Mutating a minibinder against an exonuclease domain-containing protein

The target is an exonuclease domain-containing protein from Spirochaetota.

Target sequence: MRYVAIDFETANNDPISACSVGLAKMENGRVVDSYYTLINPPSSYFSPMNISIHGIRPEHVADAPAFDTLWPDMLMFIGDDLLIAHNAPFDIGILRAMLTWYGLPIPSIRYTCTVRISRKVWPELPSHKLTDLSRHFGFDYQAHHALEDAVNCALVFHKACPCPTETEAVEYLMEKGIRFQRMTGGLAPLEPPPQQGGFLL

Starting binder sequence: MKKIKKKNRKKFFEIMKFLSNFMNEEFRAEMAKVGKFSVENITDEDFDYIYEKAKELNPDFDVEYMLSKYFDLEDLFE

Predicted starting complex, target first:
């Protein structure tokens, strides 16, 4: 079974403020490809709290491409594969917000959530944080780096859903009350930002 | 019902306002109404229920996981 894990880090408390992204492509229980880039967000404001979490500062992204420049390559990397994220409404929500901000169409990508899956498969574990699951399974992990988080999300999914095909994964997860969702279906759109790249308050 | 320690309320409110962007329309509308005011003007009662209301209205969004990225959860609550 093949799928892509995604993880964003954000500069501040704005859904359009992604400053890095990691993609990890998994096939047959192995990471077979990866994609990592810094992103120059619409604002140069980086909150001290977010910097303390991921270490990315304004000078690191000053020469990085904006999201609209990066998206065609990211879309080609994802292809028709299932997209996964740890607490997927967050990362998918960031992706939808940025696509909307740059006037790009929302793709019909299927996605599912590894924190929801992990809570269903391992209800006995005291924590379903990515760091704690990685430690529990003995993965080599450096937290709060978008590619490292994406790789570990992909490894967690493989442990939770060791299905050879997507059809079998759908059946397995459906028995646990989990369905794949599509980006074109789901929560109502986020409020559009103000003109000229304004920020949500 | 868990209550947010007073020392954590400003940061907690800012994080919940951010996270509400990824949550259902009813909760987003509640946070938008509250977000018109500074954190100093939010009633203690409304403030103390934000966490439980977020969880109640958004079963598919892992609020506790997201808060653990910003807080030591043992120190967040009274």
């Amino acid at each position: 079974m093949r799928y892509v894990a995604i993880d964003f880090e954000t500069a501040n408390n704005d859904p359009i403020s992604a400053c890095s992204v990691g993609l990890a492509k998994m096939e047959n229980g192995r990471v077979v490809d990866s994609y990592y880039t810094l992103i120059n967000p619409p604002s140069s404001y980086f909150s001290p709290m977010n910097i303390s979490i991921h270490g990315i500062r304004p000078e690191h992204v000053a020469d990085a491409p904006a999201f609209d420049t990066l998206w065609p390559d990211m879309l080609m990397f994802i292809g028709d594969d299932l997209l996964i994220a740890h607490n997927a409404p967050f990362d998918i929500g960031i992706l939808r917000a940025m696509l909307t901000w740059y006037g790009l169409p929302i793709p019909s990508i299927r996605y599912t959530c590894t924190v929801r899956i992990s809570r269903k498969v391992w209800p006995e574990l005291p924590s379903h944080k990515l760091t704690d699951l990685s430690r529990h399974f003995g993965f080599d992990y450096q937290a709060h780096h978008a590619l490292e988080d994406a790789v570990n999300c992909a490894l967690v999914f493989h442990k939770a859903c060791p299905c050879p095909t997507e059809t079998e994964a759908v059946e397995y997860l459906m028995e646990k009350g989990i369905r794949f969702q599509r980006m074109t279906g789901g929560l109502a759109p986020l409020e559009p930002p103000p003109q000229q790249g304004g920020f949500l308050l | 019902m868990k209550k947010i320690k007073k020392k954590n309320r400003k940061k907690f409110f800012e994080i919940m306002k951010f996270l509400s962007n990824f949550m259902n329309e009813e909760f987003r509308a509640e946070m938008a109404k509250v977000g018109k005011f500074s954190v100093e003007n939010i009633t203690d009662e409304d403030f103390d229920y934000i966490y439980e209301k977020a969880k109640e209205l958004n079963p598919d969004f892992d609020v506790e996981y997201m808060l653990s990225k910003y807080f030591d959860l043992e120190d967040l609550f009274e």

All structures and binding effects described here are computational predictions, not measurements.

Mutant 1. Changing the binder's Phe22 to Tyr is predicted to destabilize the complex severely. In the starting design, our first template, this helix 1 ring lies against the target's Pro15, Phe90, Gly93 and Ile94. The mutant cannot be placed on the target with confidence. Tyrosine adds only a hydroxyl, which this largely nonpolar patch probably has no good way to accommodate.

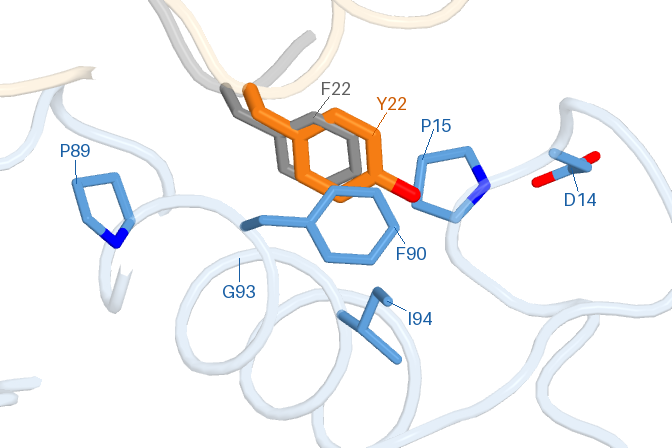
Phe22 to Tyr near the target's Pro15, Phe90, Gly93 and Ile94, with the old side chain gray, the new one orange and target residues blue. Throughout, dashed lines are the polar contacts of just the one model drawn; only those that persist from model to model count as bonds in the text.

Mutant 2. For this binder, Tyr70 to Arg is expected to hinder binding greatly. The tyrosine, in helix 4, rests against the target's Met49 and Ile53, and with arginine no reliable binding arrangement emerges. A flexible, charged side chain is likely a poor substitute for a broad ring beside these hydrophobic residues.

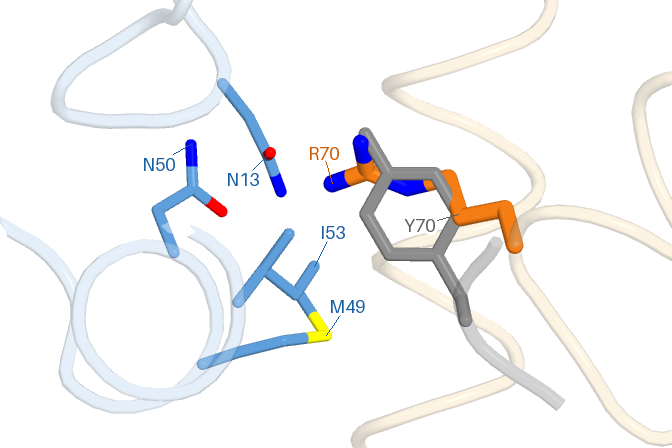
Tyr70 to Arg, overlaid on the template's pose, with the target's Met49, Asn50 and Ile53.

Mutant 3. Bearing Glu64 to Leu, the binder is predicted to bind much less strongly. This helix 4 glutamate only grazes the target's Arg119, yet the mutant has no dependable docked position. Losing a negative charge near an arginine may matter, but so faint a contact does not explain so large an effect.

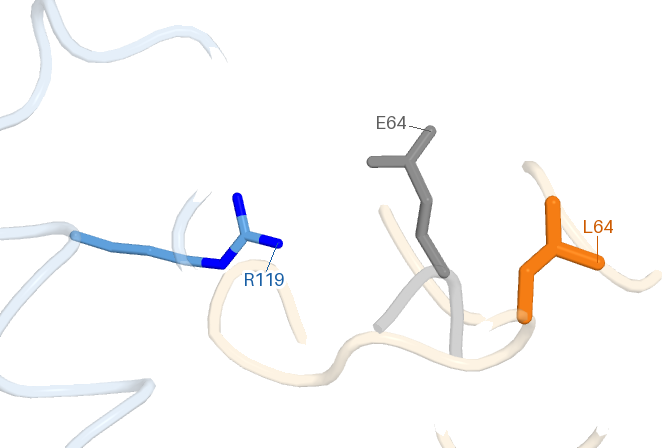
Glu64 to Leu, with the target's Arg119.

Mutant 4. Met66 to Glu stabilizes the modelled complex. The methionine, in helix 4, touches the target's Asn87 and Phe90. Glutamate keeps both contacts and adds a hydrogen bond to Asn87. The gain plausibly comes from a side chain of similar reach whose carbons can still meet the ring while its tip accepts a hydrogen bond. This mutant becomes the template.

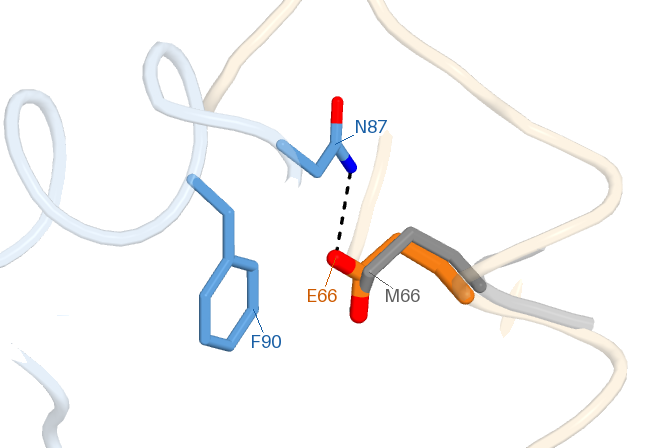
Met66 to Glu, with the target's Asn87 and Phe90.

Mutant 5. Tyr70 to Leu is predicted to be a major hindrance to binding. As with arginine, a binder that met the target's Met49 and Ile53 through this tyrosine can no longer be positioned reliably. Leucine is hydrophobic, so that property alone is evidently not enough. The site seems to need the ring's reach or flat shape.

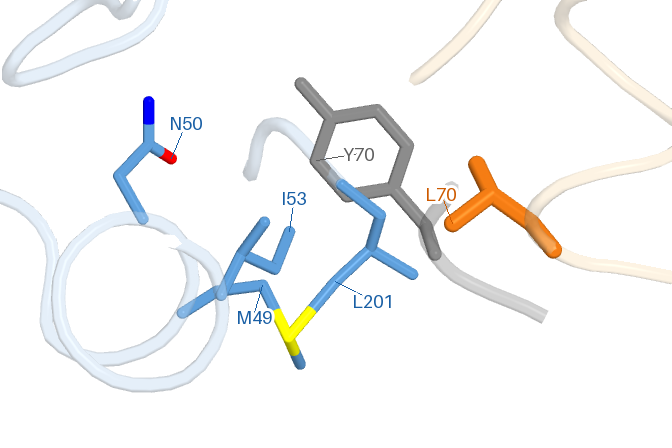
Tyr70 to Leu, with the target's Met49, Asn50 and Ile53.

Mutant 6. With Tyr65 to Asp, the binder is expected to bind less strongly. Tyrosine extends from helix 4 to the target's His86, Asn87 and Lys129, whereas aspartate touches only Lys129. Elsewhere, the binder's Phe61 gains contact with Asn87, but Leu19 leaves the target's Phe90 and Glu66 no longer nestles against Asn87. Aspartate is probably too short to span this site, and an opposite charge beside the lysine does not compensate.

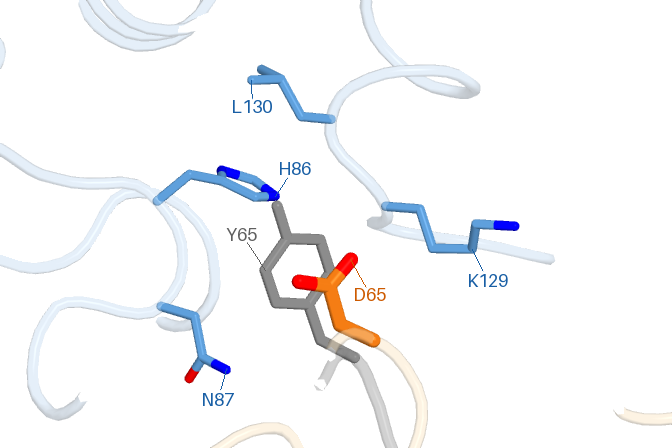
Tyr65 to Asp, with the target's His86, Asn87, Lys129 and Leu130.

Mutant 7. Asn21 to Phe destabilizes the computed complex. The asparagine, in helix 1, touches the target's Pro15, and phenylalanine reaches Ala97 and Pro193 as well. Meanwhile, at the target's Asn87, the binder's Phe61 gains a contact and Glu66 loses its snug fit. The large nonpolar ring may disturb how the binder sits, though the contacts leave the cause unclear. Touching more of the target need not improve a design.

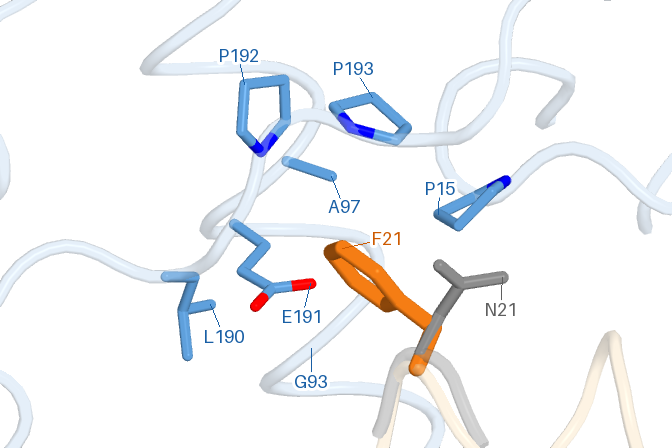
Asn21 to Phe, with target residues including Pro15, Ala97 and Pro193.

Mutant 8. For this binder, Lys11 to Phe is predicted to hinder binding substantially. Both side chains reach from helix 1 to the target's Met49, so the contacts do not account for the loss. Aromatic rings often pair well with methionine, but this one may be too bulky for its position.

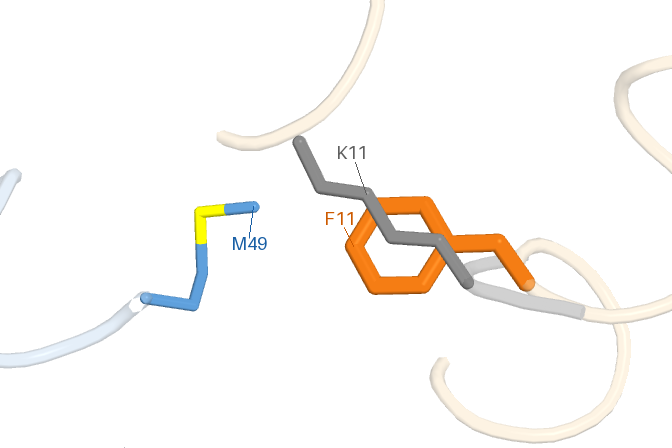
Lys11 to Phe, with the target's Met49.

Mutant 9. Carrying Lys11 to Asn, the binder is predicted to bind more strongly. Asparagine retains the contact with the target's Met49, while the binder shifts on the target and its Ser68 loses touch with Lys129. No added contact explains the improvement. Taken with the phenylalanine result, it suggests that a compact, neutral, polar side chain suits this position. This mutant is the new template.

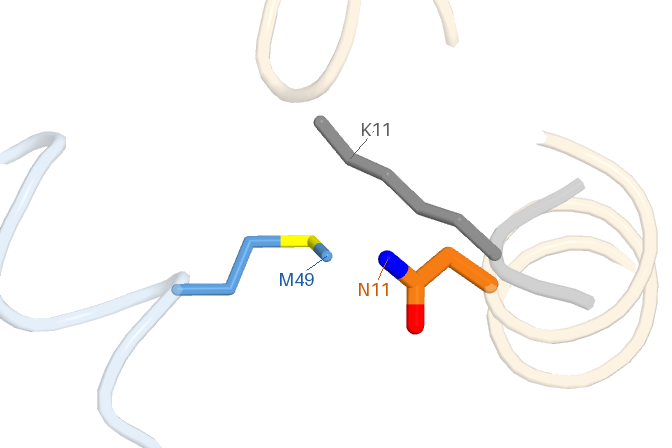
Lys11 to Asn, with the target's Met49.

Mutant 10. Asn24 to Ile leaves the predicted stability of the complex about the same. Neither side chain at this binder loop position makes lasting contact with the target, although the binder settles differently. A hydrophobic group presumably has little to offer without a surface to bury against. The template keeps Asn24.

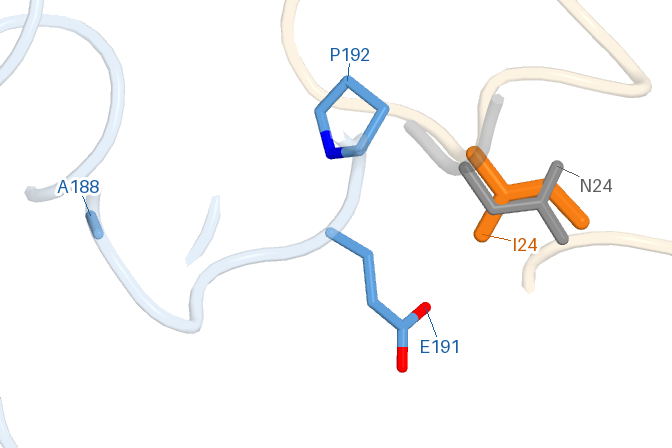
Asn24 to Ile, with the target's Ala188, Glu191 and Pro192.

Mutant 11. Asp62 to Ser is expected to help binding. In the template, this loop aspartate touches the target's Asn87 and Val115, makes a backbone hydrogen bond to Asn87 and forms a salt bridge with Arg119. Serine keeps the hydrogen bond and the Val115 contact but gives up the rest. The binder shifts, its Pro59 gaining a backbone hydrogen bond to Arg119 and its Phe61 meeting Asn87. The smaller side chain may let the loop seat better, outweighing the lost salt bridge. This mutant becomes the template.

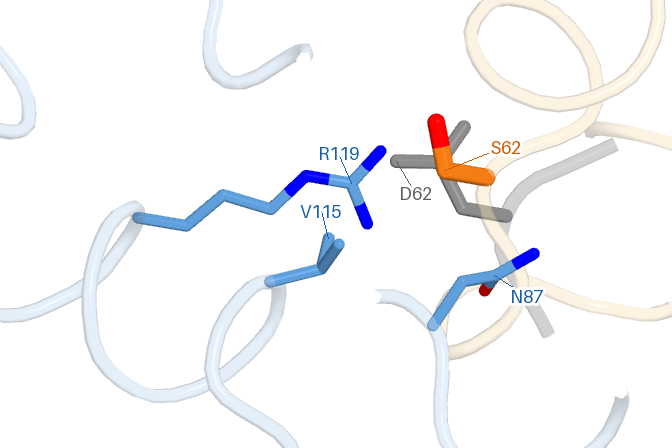
Asp62 to Ser, with the target's Asn87, Val115 and Arg119.

Mutant 12. Bearing Lys69 to Asp, the binder is predicted to bind far less strongly. The lysine, in helix 4, lies along the target's His144, and the mutant yields no trustworthy arrangement of the complex. Aspartate both shortens the side chain and reverses its charge. Either could be responsible, and this mutation cannot separate them.

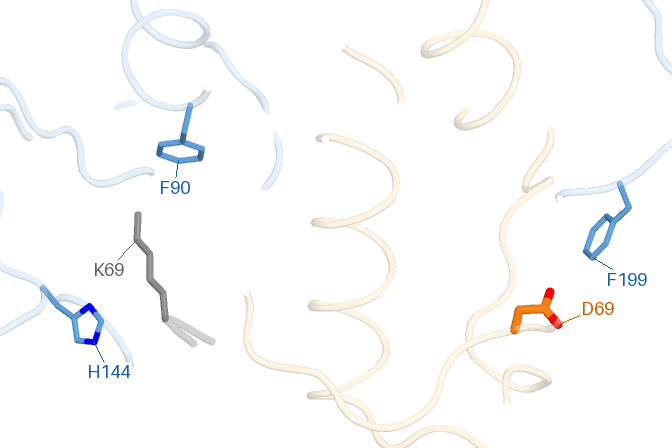
Lys69 to Asp, overlaid on the template's pose, with the target's Phe90, His144 and Phe199.

Mutant 13. Asn21 to His makes little difference to the modelled complex's stability. Histidine touches the target's Pro15 just as asparagine does, without phenylalanine's additional contacts to Ala97 and Pro193. The position appears to tolerate a smaller, polar ring but gains nothing from it, so Asn21 stays.

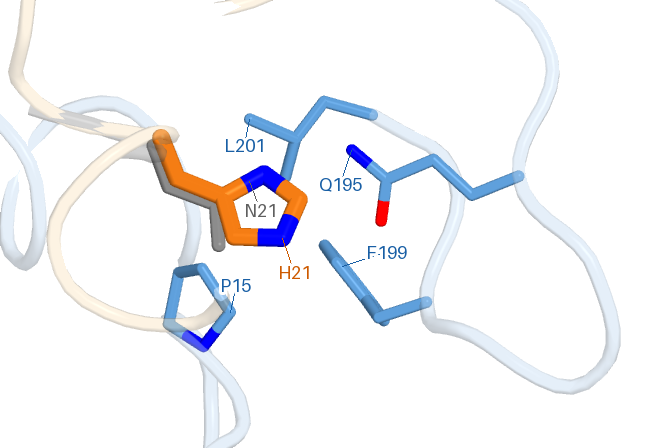
Asn21 to His, with the target's Pro15, Gln195, Phe199 and Leu201.

Mutant 14. For this binder, Tyr65 to Gln is roughly neutral for predicted binding. In the current template, tyrosine contacts the target's His86, Asn87, Lys129 and Leu130. As the binder shifts, glutamine keeps His86 and Asn87, loses Lys129 and hydrogen-bonds to the backbone of Leu130. Comparison with aspartate suggests that reaching His86 and Asn87 matters more than having a ring. The template retains Tyr65.

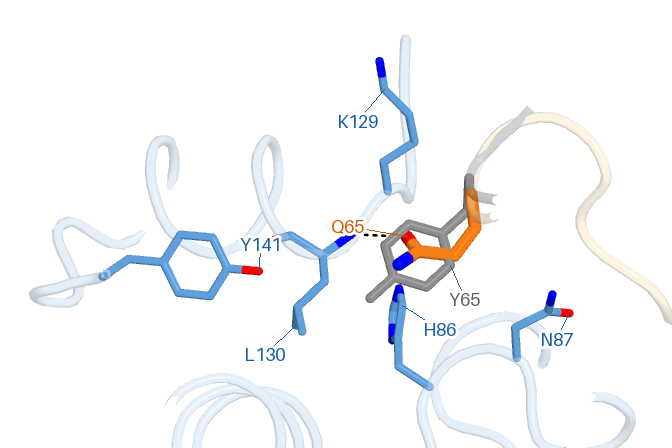
Tyr65 to Gln, with the target's His86, Asn87, Lys129 and Leu130.

Mutant 15. With Phe61 to Ala, the binder is expected to bind much more weakly. This loop phenylalanine fits against the target's Asn87, Pro89 and Phe90, and without it the binder's location becomes uncertain. A methyl group cannot cover the same surface, so the ring is probably one of the binder's hydrophobic anchors.

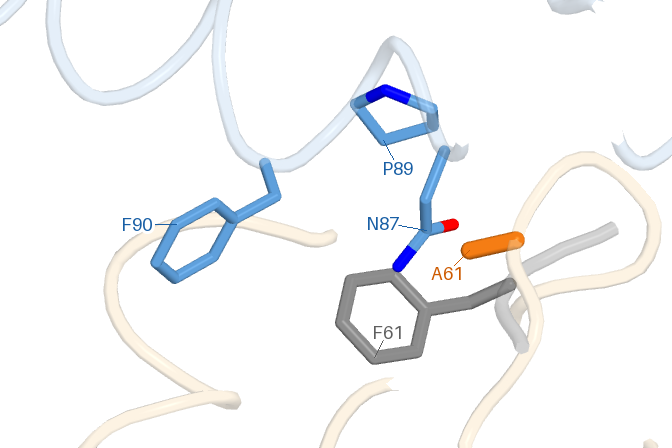
Phe61 to Ala, with the target's Asn87, Pro89 and Phe90.

Mutant 16. Glu74 to Asn leaves the computed complex about as stable as before. The residue sits in a loop near the binder's C-terminus and has no persistent target contact in either form. Its charge seems to matter little to the interface, and the mutation is not carried forward.

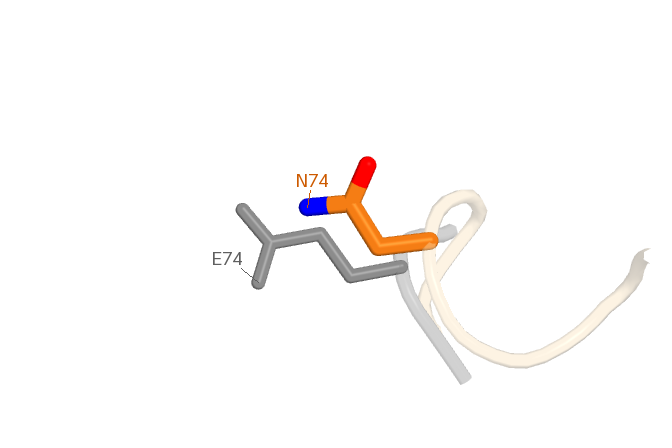
Glu74 to Asn, with no target residue near enough to draw.

Mutant 17. Phe22 to Tyr, now made in the current template, is predicted to hinder binding greatly. This time the complex can be modelled: tyrosine keeps phenylalanine's contacts with the target's Pro15, Phe90, Gly93 and Ile94, and adds Pro89. However, the binder moves and its Phe18 loses the target's Asp14. The same outcome in both backgrounds supports the inference that a hydroxyl fits this nonpolar site poorly. Phe22 stays.

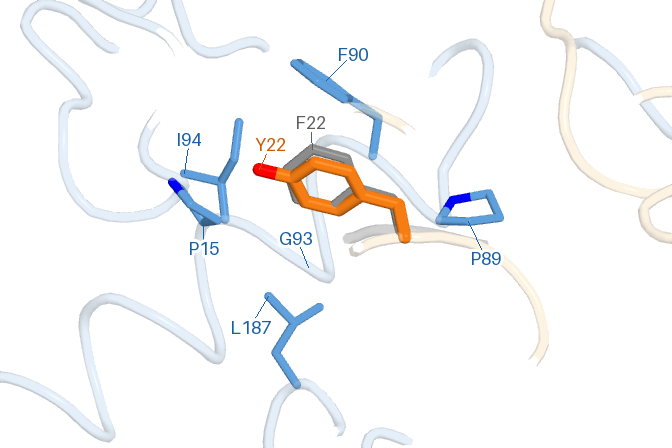
Phe22 to Tyr, with the target's Pro15, Pro89, Phe90, Gly93 and Ile94.

Mutant 18. Bearing Glu30 to Leu, the binder has essentially unchanged predicted binding strength. This helix 2 position makes no sustained contact with the target before or after the mutation. As at position 24, added hydrophobicity apparently finds no partner, and the template stands.

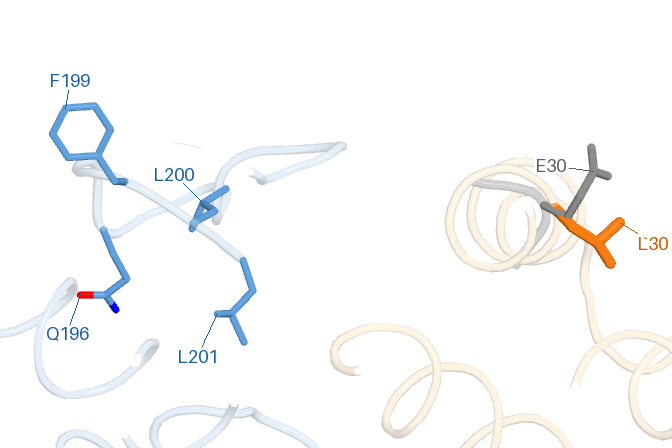
Glu30 to Leu, with the target's Gln196, Phe199, Leu200 and Leu201.

The best design overall is mutant 11, which combines Met66 to Glu, Lys11 to Asn and Asp62 to Ser. It is predicted to bind far better than the starting design, and its interface is modelled with confidence.

Final binder sequence: MKKIKKKNRKNFFEIMKFLSNFMNEEFRAEMAKVGKFSVENITDEDFDYIYEKAKELNPDFSVEYELSKYFDLEDLFE

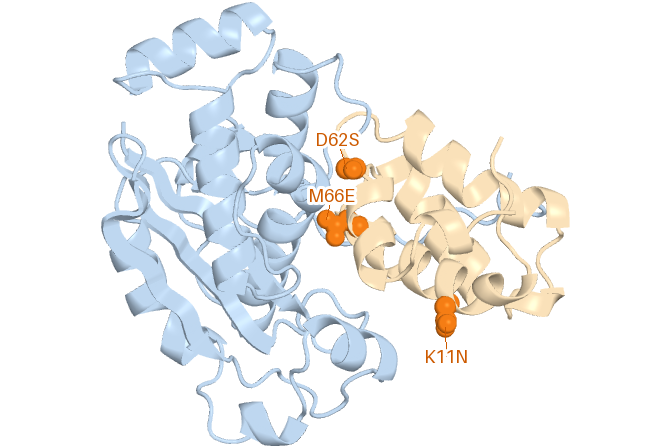
The whole final complex, with the target pale blue, the binder pale orange and side chains that differ from the start as orange spheres.

For this target, the predictions favor aromatic anchors on its hydrophobic surfaces. The binder's Phe22 and Phe61 cover the region around the target's Phe90, with Phe22 also meeting Pro15 and Ile94, and Phe61 meeting Pro89. The binder's Phe18 and Leu19 join them, though neither was mutated. A second patch, the target's Met49 and Ile53, favors tyrosine at binder position 70, with a compact asparagine at position 11 beside Met49.

Around the target's Asn87, the predictions favor well-placed polar groups on the binder: a hydrogen-bonding glutamate at 66, a small serine at 62, and a side chain at 65 long enough to reach His86 and Asn87, either tyrosine or glutamine. They also favor keeping the binder's Lys69 against the target's His144 and Glu64 near Arg119. The binder's Asp60 forms a salt bridge with the target's Arg116, but its importance is untested.

The predictions argue against a hydroxyl on the ring at 22, arginine or leucine at 70, alanine at 61, leucine at 64, aspartate at 65 or 69, and phenylalanine at 11 or 21. The mutations at 24, 30 and 74, which lack steady contact with the target, offer no predicted gain.